Researcher: The site is a mostly helical surface where greasy side chains lie close to lysines and a glutamate, so a binder has to cover hydrocarbon while accommodating charge. The target is a CSN8/PSMD8/EIF3K domain-containing protein from Mucor, possibly just one domain of it.

Target: MQKRVKFKSFAYMATEFSVKDYTSANVYYTTLNIVFECCYNENLIKATQRITCLDTNTHEYRFVKQLTKAISSENSLLFFQLYHHNPYPAFRSVMDHYTDRIRIQAIARMRKAYLSASISWVGKWLDITHDNNAVLSELNRLVKPSCIKNVDYERQLVYFSKR

Starting nanobody: QVQLVESGGGLVQAGGSLRLSCVVSGSISSDHLMGWYRQAPGKQRELVAAITSVDRASYVDSVKGRFTISKDNAKKTVYLQMNSLKPEDTADYFCNLLDFDVPDGNVWGQGTQVTVSS

Predicted complex (target, then binder):
Amino acid sequence: MQKRVKFKSFAYMATEFSVKDYTSANVYYTTLNIVFECCYNENLIKATQRITCLDTNTHEYRFVKQLTKAISSENSLLFFQLYHHNPYPAFRSVMDHYTDRIRIQAIARMRKAYLSASISWVGKWLDITHDNNAVLSELNRLVKPSCIKNVDYERQLVYFSKR
Amino acid sequence: QVQLVESGGGLVQAGGSLRLSCVVSGSISSDHLMGWYRQAPGKQRELVAAITSVDRASYVDSVKGRFTISKDNAKKTVYLQMNSLKPEDTADYFCNLLDFDVPDGNVWGQGTQVTVSS
């Protein structure tokens, strides 16, 4: 868990930023703070407050607006799109702390919408491609057994419990 | 252009209740965040409560259990029910809309004053 060692640096950076300091170094650290609040602290309140106090059109601010959108709308596809096309390694490292949460939210949404789904379809929303066994393993790790009614291995379908 | 109009502020004794309303005019995307901020004289504006497009509400610790944010999509209105009011809740209250899909999607209302007397 090497990411936890780096978080004292993030906390220090978060306390040193001014809302109106728009130099390129300060844009990077300001947006990293927003990623930290969204993903590590899971504090949408503070992330939103920082975004609404900023008036900029940089790539970094567009990224964190889209990240906040993905988290606030519980959109795992957008979250993982941002995860894979991330402008900085540090942003991705912080986002790693939210991957379980967004996956659990995606599973809950699928359970509400569908009686069953193909394992590969589930994998798409969990960002697990080309490995149906990995999808099933992740399902078992992330949710209670009572959430999954059964698996049809011949048809490669997962049946959800509606209770 | 999107506009936000707050109402429902006023003078209330400690322990009382108020309900703030924020009416949205104009076109907004389905992916947005709405919130209530407050600002006391000489202090920074702080977010008090927010509600997501999937109706998930979040609050700062100082108002949890006392304030409730809700929305009525048909009326394009966001509410803040404020119960068990304290003198430290005295502030100007502002509605905010953050529309994630437009570059200038950060919109503020003009505010409504809440004064809580002891």

Modeller: Every structure and binding effect here is computed rather than measured. Numbering runs sequentially along each chain, not by an antibody scheme. Each round mutates the parent sequence, meaning the best design so far.

Researcher: Is D55G likely to harm binding?

Modeller: No, it is likely neutral, and the parent sequence stays. Neither aspartate nor glycine at this CDR2 position holds a steady contact with the target. The binder's neighbouring Val54 stops packing against target Glu74, apparently at little cost.

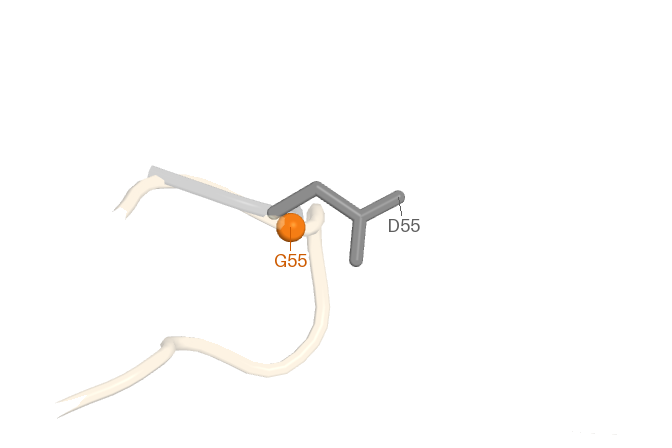
D55G, with no target residue near enough to draw; close-ups show old side chains in gray, new ones in orange and target residues in blue. Throughout, dashed lines are the polar contacts of just the one model drawn; the discussion ignores those that don't recur across predictions.

Researcher: What happens to affinity with S58N?

Modeller: Predicted affinity rises, and S58N joins the parent sequence. In CDR2, Ser58 rests against target Ile45 alone, whereas Asn58 also reaches Leu44. The longer side chain probably covers more of this hydrophobic patch, even though its tip is polar.

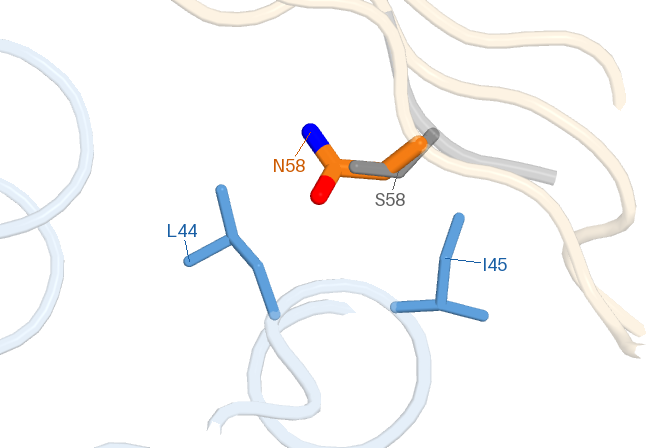
S58N with target Leu44 and Ile45.

Researcher: Does F100L+N106G give the target a stronger partner?

Modeller: No, a far weaker one is predicted, so both mutations are dropped. In the parent's CDR3, Phe100 lies against target Lys65, Thr68 and Lys69, and Asn106 against target Thr52. The variant cannot be placed reliably on the target. Both side chains shrink, and this round cannot apportion the loss.

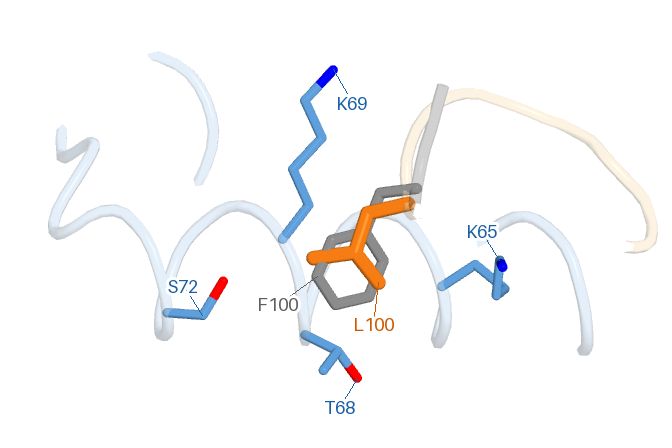
F100L with target Lys65, Thr68, Lys69 and Ser72.

Researcher: My colleague thinks L98K binds more poorly than the parent sequence. Is that true?

Modeller: The prediction agrees, by a wide margin, and Leu98 stays. This CDR3 leucine only grazes target Thr48, yet lysine leaves no dependable binding geometry. A charge may be hard to bury there, or leucine may help shape the loop.

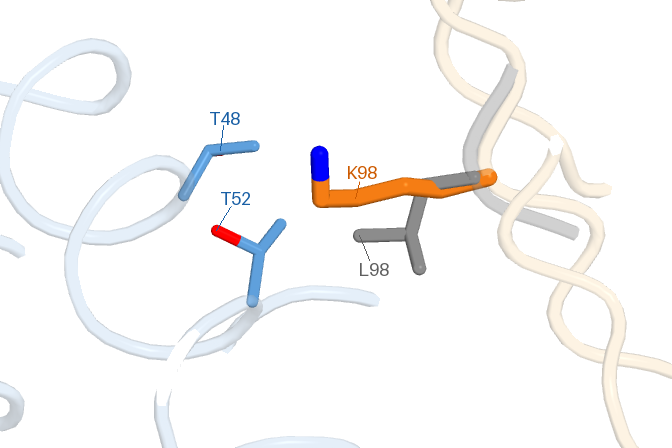
L98K laid onto the earlier design's pose, with target Thr48 and Thr52.

Researcher: Might F100L alone be expected to bind more poorly?

Modeller: Yes, much poorer binding is expected, so it is set aside. The complex becomes uncertain even with the binder's Asn106 intact. Lysines have long hydrocarbon stems, and a flat ring probably covers those of target Lys65 and Lys69 better than a smaller, branched leucine can.

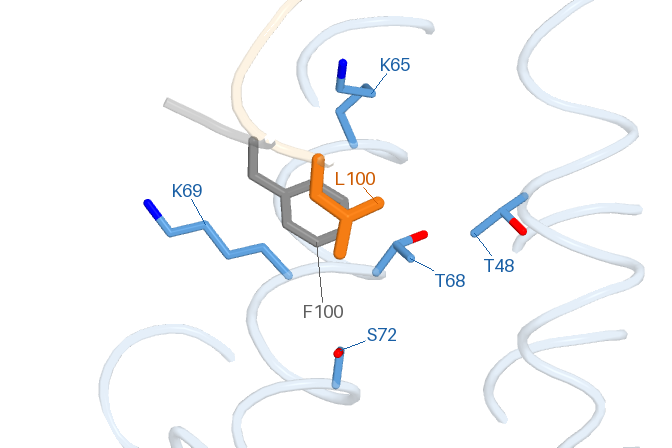
F100L with target Thr48, Lys65, Thr68, Lys69 and Ser72.

Researcher: Is F100N likely to be harmful?

Modeller: Yes, likely very harmful, and the parent keeps Phe100. Again no clear arrangement emerges. Asparagine could in principle hydrogen-bond to the target's lysines, but that seems no substitute for a broad aromatic face.

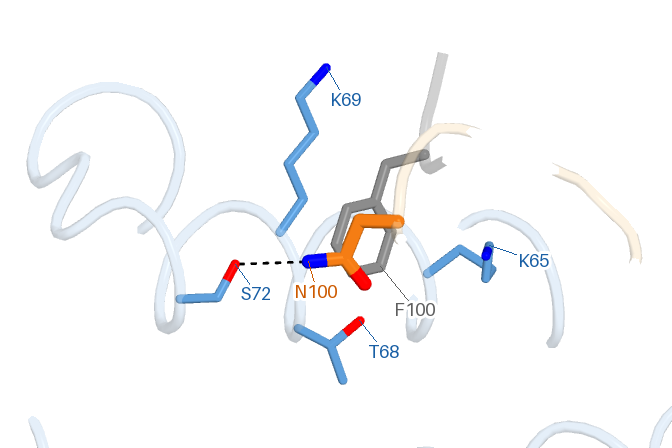
F100N with target Lys65, Thr68, Lys69 and Ser72.

Researcher: How does affinity respond to T52V+Y59P?

Modeller: It falls steeply in the prediction, and neither mutation is kept. The binder's Thr52 sits against target Ser72, while its Tyr59 just brushes target Ile45; the variant has no trustworthy placement. Valine removes a hydroxyl, and proline removes a ring and constrains the backbone. Either could upset CDR2.

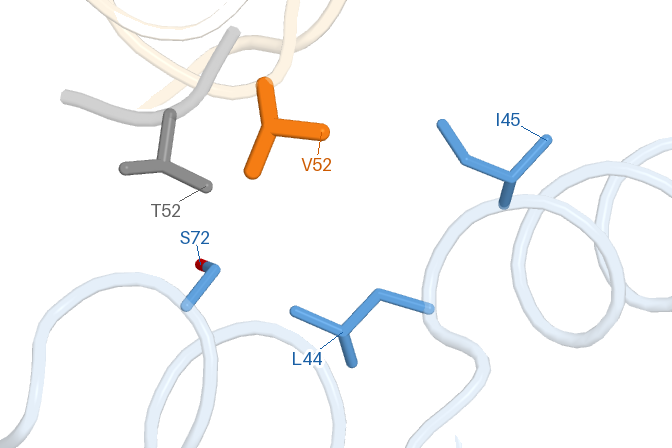
T52V with target Leu44, Ile45 and Ser72.

Researcher: Would L33S+L98M make a stronger partner?

Modeller: No, it is modelled as far weaker and is discarded. The parent's Leu33, in CDR1, packs against target Leu44, and its Leu98 skims target Thr48. With both changed, the docking is unresolved. Serine gives up hydrophobic bulk and methionine trades branching for flexibility, but their effects cannot be separated.

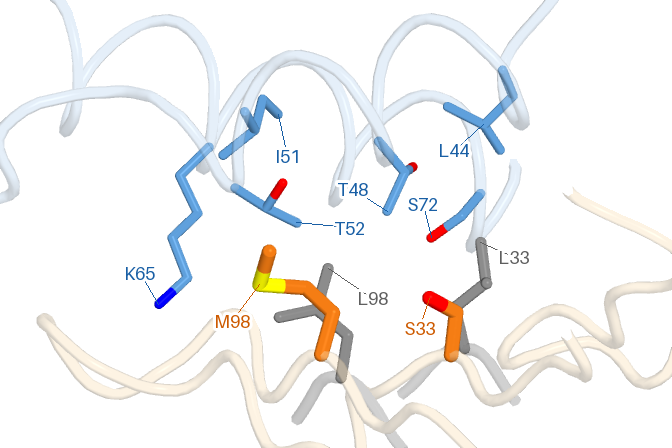
L33S+L98M with target Leu44, Thr48, Ile51, Thr52, Lys65 and Ser72.

Researcher: Is my colleague justified in expecting poorer binding from F100Y?

Modeller: Yes, predicted binding weakens, though less than with leucine or asparagine, and Phe100 remains. Tyr100 keeps the packing against target Lys65, Thr68 and Lys69 and adds a hydrogen bond to Gln66 involving the backbone. However, the binder's Leu33 loses target Leu44. The ring seems to preserve the binding mode, while the extra hydroxyl may disturb the fit.

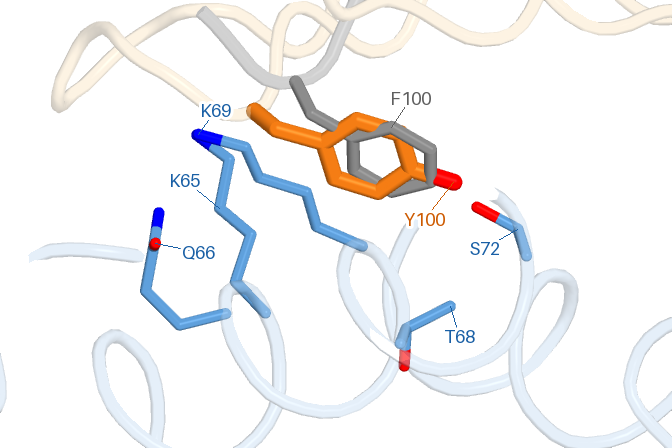
F100Y with target Lys65, Gln66, Thr68, Lys69 and Ser72.

Researcher: Should we expect N58I to bind more poorly?

Modeller: No, binding should be similar, so Asn58 stays. Isoleucine covers the same target pair, Leu44 and Ile45. Elsewhere, binder Leu98 gains target Ile51, while binder Leu33 and Val54 lose target Leu44 and Glu74, respectively. Taken with serine, this suggests that reach matters more than greasiness at position 58.

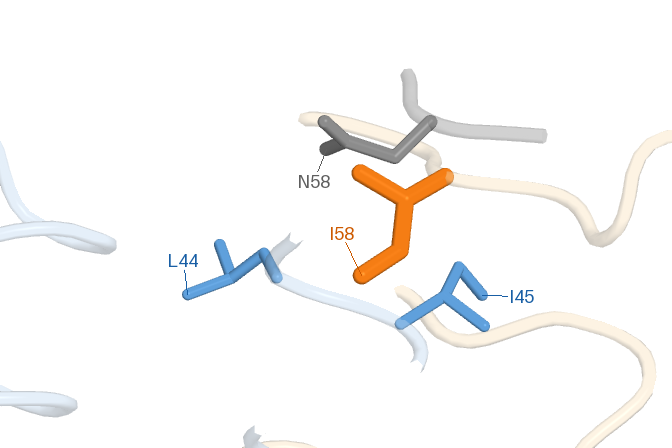
N58I with target Leu44 and Ile45.

Researcher: Is S53R likely to hurt binding?

Modeller: Yes, it is likely harmful and is not kept. In CDR2, Ser53 lightly touches target Ser72 and Ser73, whereas arginine finds no lasting partner. Binder Leu98 picks up target Ile51, but binder Leu33 loses target Leu44 and binder Val54 loses target Glu74. The long side chain may unsettle its neighbours while adding nothing itself.

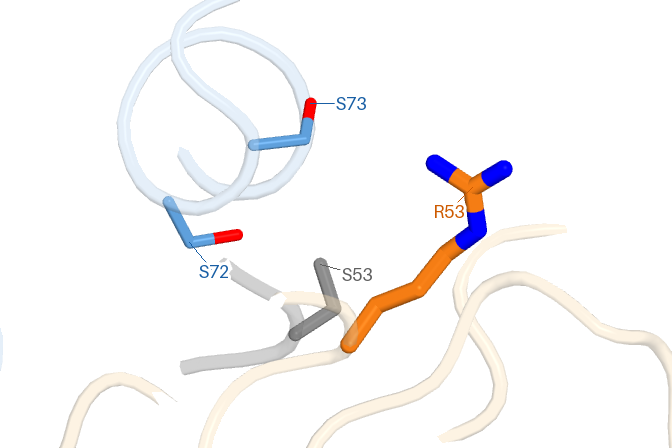
S53R with target Ser72 and Ser73.

Researcher: What does S53Y do to affinity?

Modeller: Computed affinity drops sharply, so Ser53 stays. Tyrosine also makes no stable contact. The binder's Thr52 and Val54 come off target Ser72 and Ser73, and its Leu33 off target Leu44. Binder Leu98 gains target Ile51 and binder Asp99 gains a backbone hydrogen bond with target Lys65, which apparently cannot compensate. I infer that bulk here keeps CDR2 from seating closely.

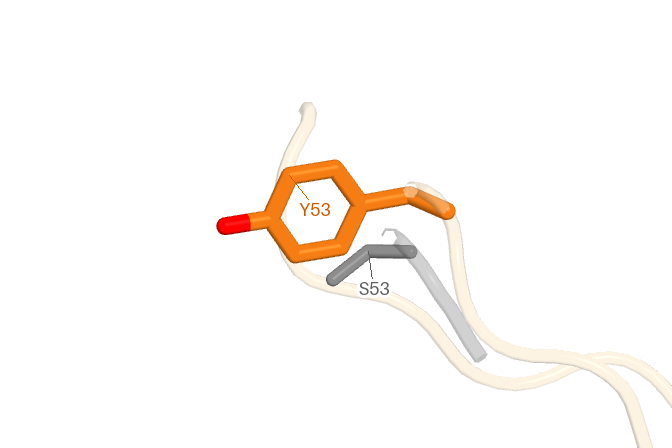
S53Y with the old binder laid onto the new pose, and no target residue near enough to draw.

Researcher: Does S30R+D31N offer the target a stronger partner?

Modeller: Yes, a stronger one is predicted, and both CDR1 mutations enter the parent sequence. Position 30 has no persistent contact as serine or arginine. Asn31 still packs against target Lys69 but lacks the salt bridge Asp31 makes with it, and binder Phe100 loses target Lys65. These contacts do not explain the gain, and neither mutation can be credited alone.

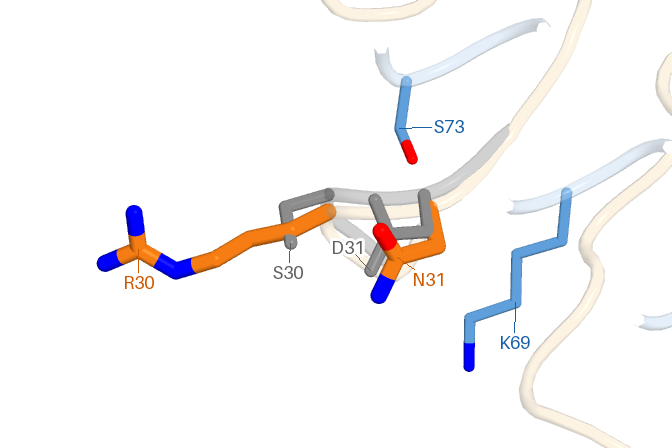
S30R+D31N with target Lys69 and Ser73.

Researcher: My colleague suspects D101N weakens binding. Do you agree?

Modeller: Yes, a large loss is predicted, and Asp101 is retained. This CDR3 aspartate forms a salt bridge with target Lys69, and the similarly sized but neutral asparagine leaves no credible complex. The charge probably matters, perhaps especially now that binder position 31 is neutral.

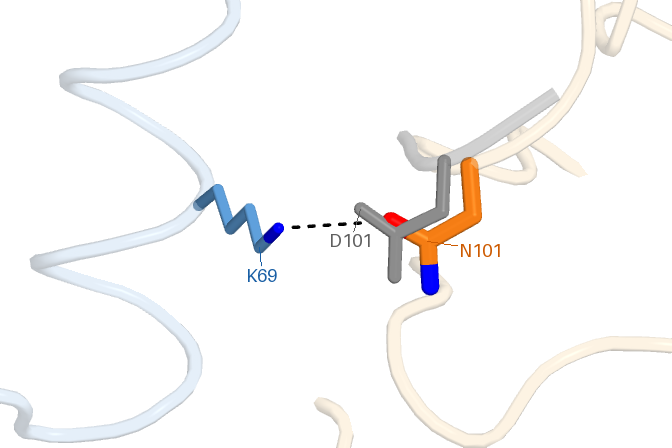
D101N with target Lys69.

Researcher: Might L33I bind more poorly?

Modeller: No, it should bind better, and it joins the parent sequence. In the current parent, Leu33 contacts target Leu44 and Thr48; Ile33 keeps Thr48 and exchanges Leu44 for Ser72. The two are equal in size and both hydrophobic, so branching nearer the backbone probably gives a better-fitting shape.

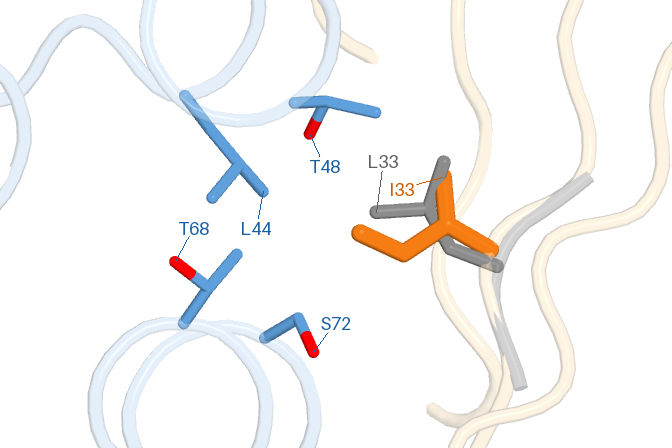
L33I with target Leu44, Thr48, Thr68 and Ser72.

Researcher: Is L98N likely to damage binding?

Modeller: Yes, likely severely, so the parent is unchanged. Leu98 now packs against target Thr52, and asparagine yields no well-defined complex. As with lysine, a polar group seems poorly tolerated here, whether at the interface or within the loop.

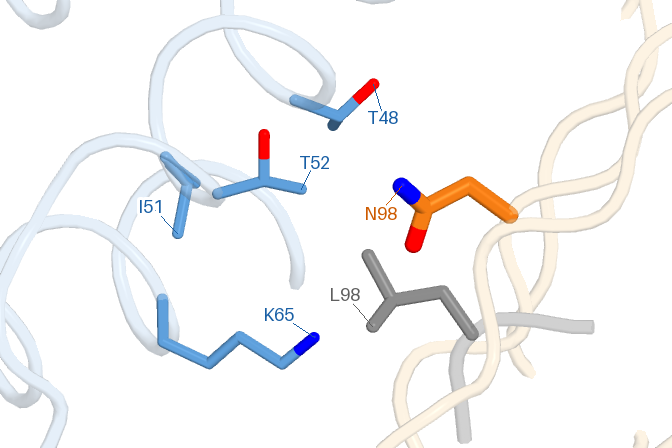
L98N with target Thr48, Ile51, Thr52 and Lys65.

Researcher: Which design is best overall?

Modeller: The one carrying S30R+D31N+L33I+S58N. It is predicted to bind far better than the starting nanobody, with a confidently modelled interface.

Final sequence: QVQLVESGGGLVQAGGSLRLSCVVSGSISRNHIMGWYRQAPGKQRELVAAITSVDRANYVDSVKGRFTISKDNAKKTVYLQMNSLKPEDTADYFCNLLDFDVPDGNVWGQGTQVTVSS

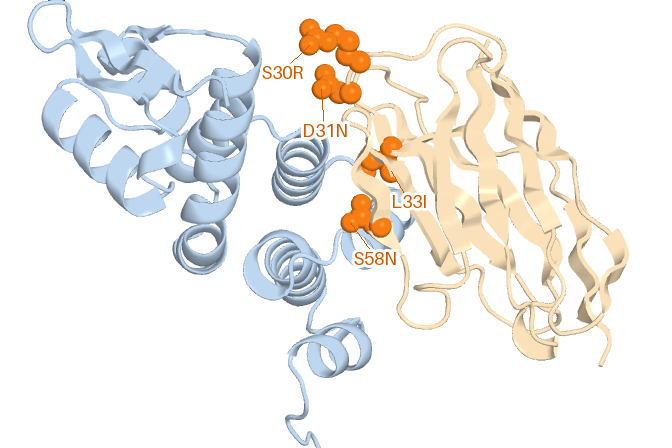
The whole final complex, with the target pale blue, the binder pale orange and side chains that differ from the start as orange spheres.

Researcher: What does this target want from a binder?

Modeller: In CDR3, the predictions favor phenylalanine at 100 against target Lys65, Thr68 and Lys69, a negative charge at 101 for target Lys69, and leucine at 98 beside target Thr52. In CDR1 they favor isoleucine at 33 against target Thr48 and Ser72, and Arg30 with Asn31 as a pair. In CDR2 they favor a small residue at 53 and enough length at 58, asparagine or isoleucine, to reach target Leu44 and Ile45.

Other modelled contacts are never tested singly. The framework's Leu47 covers target Ile45, Thr48 and Gln49, and its Tyr37 hydrogen-bonds to target Thr52, which binder Asn106 also touches. The binder's Thr52 and Val54 meet the target's Ser72 to Glu74 stretch, and its Arg56 forms a salt bridge with that glutamate.

The predictions argue against removing or hydroxylating the ring at binder position 100, neutralizing 101, putting polar or charged groups at 98, and adding bulk at 53.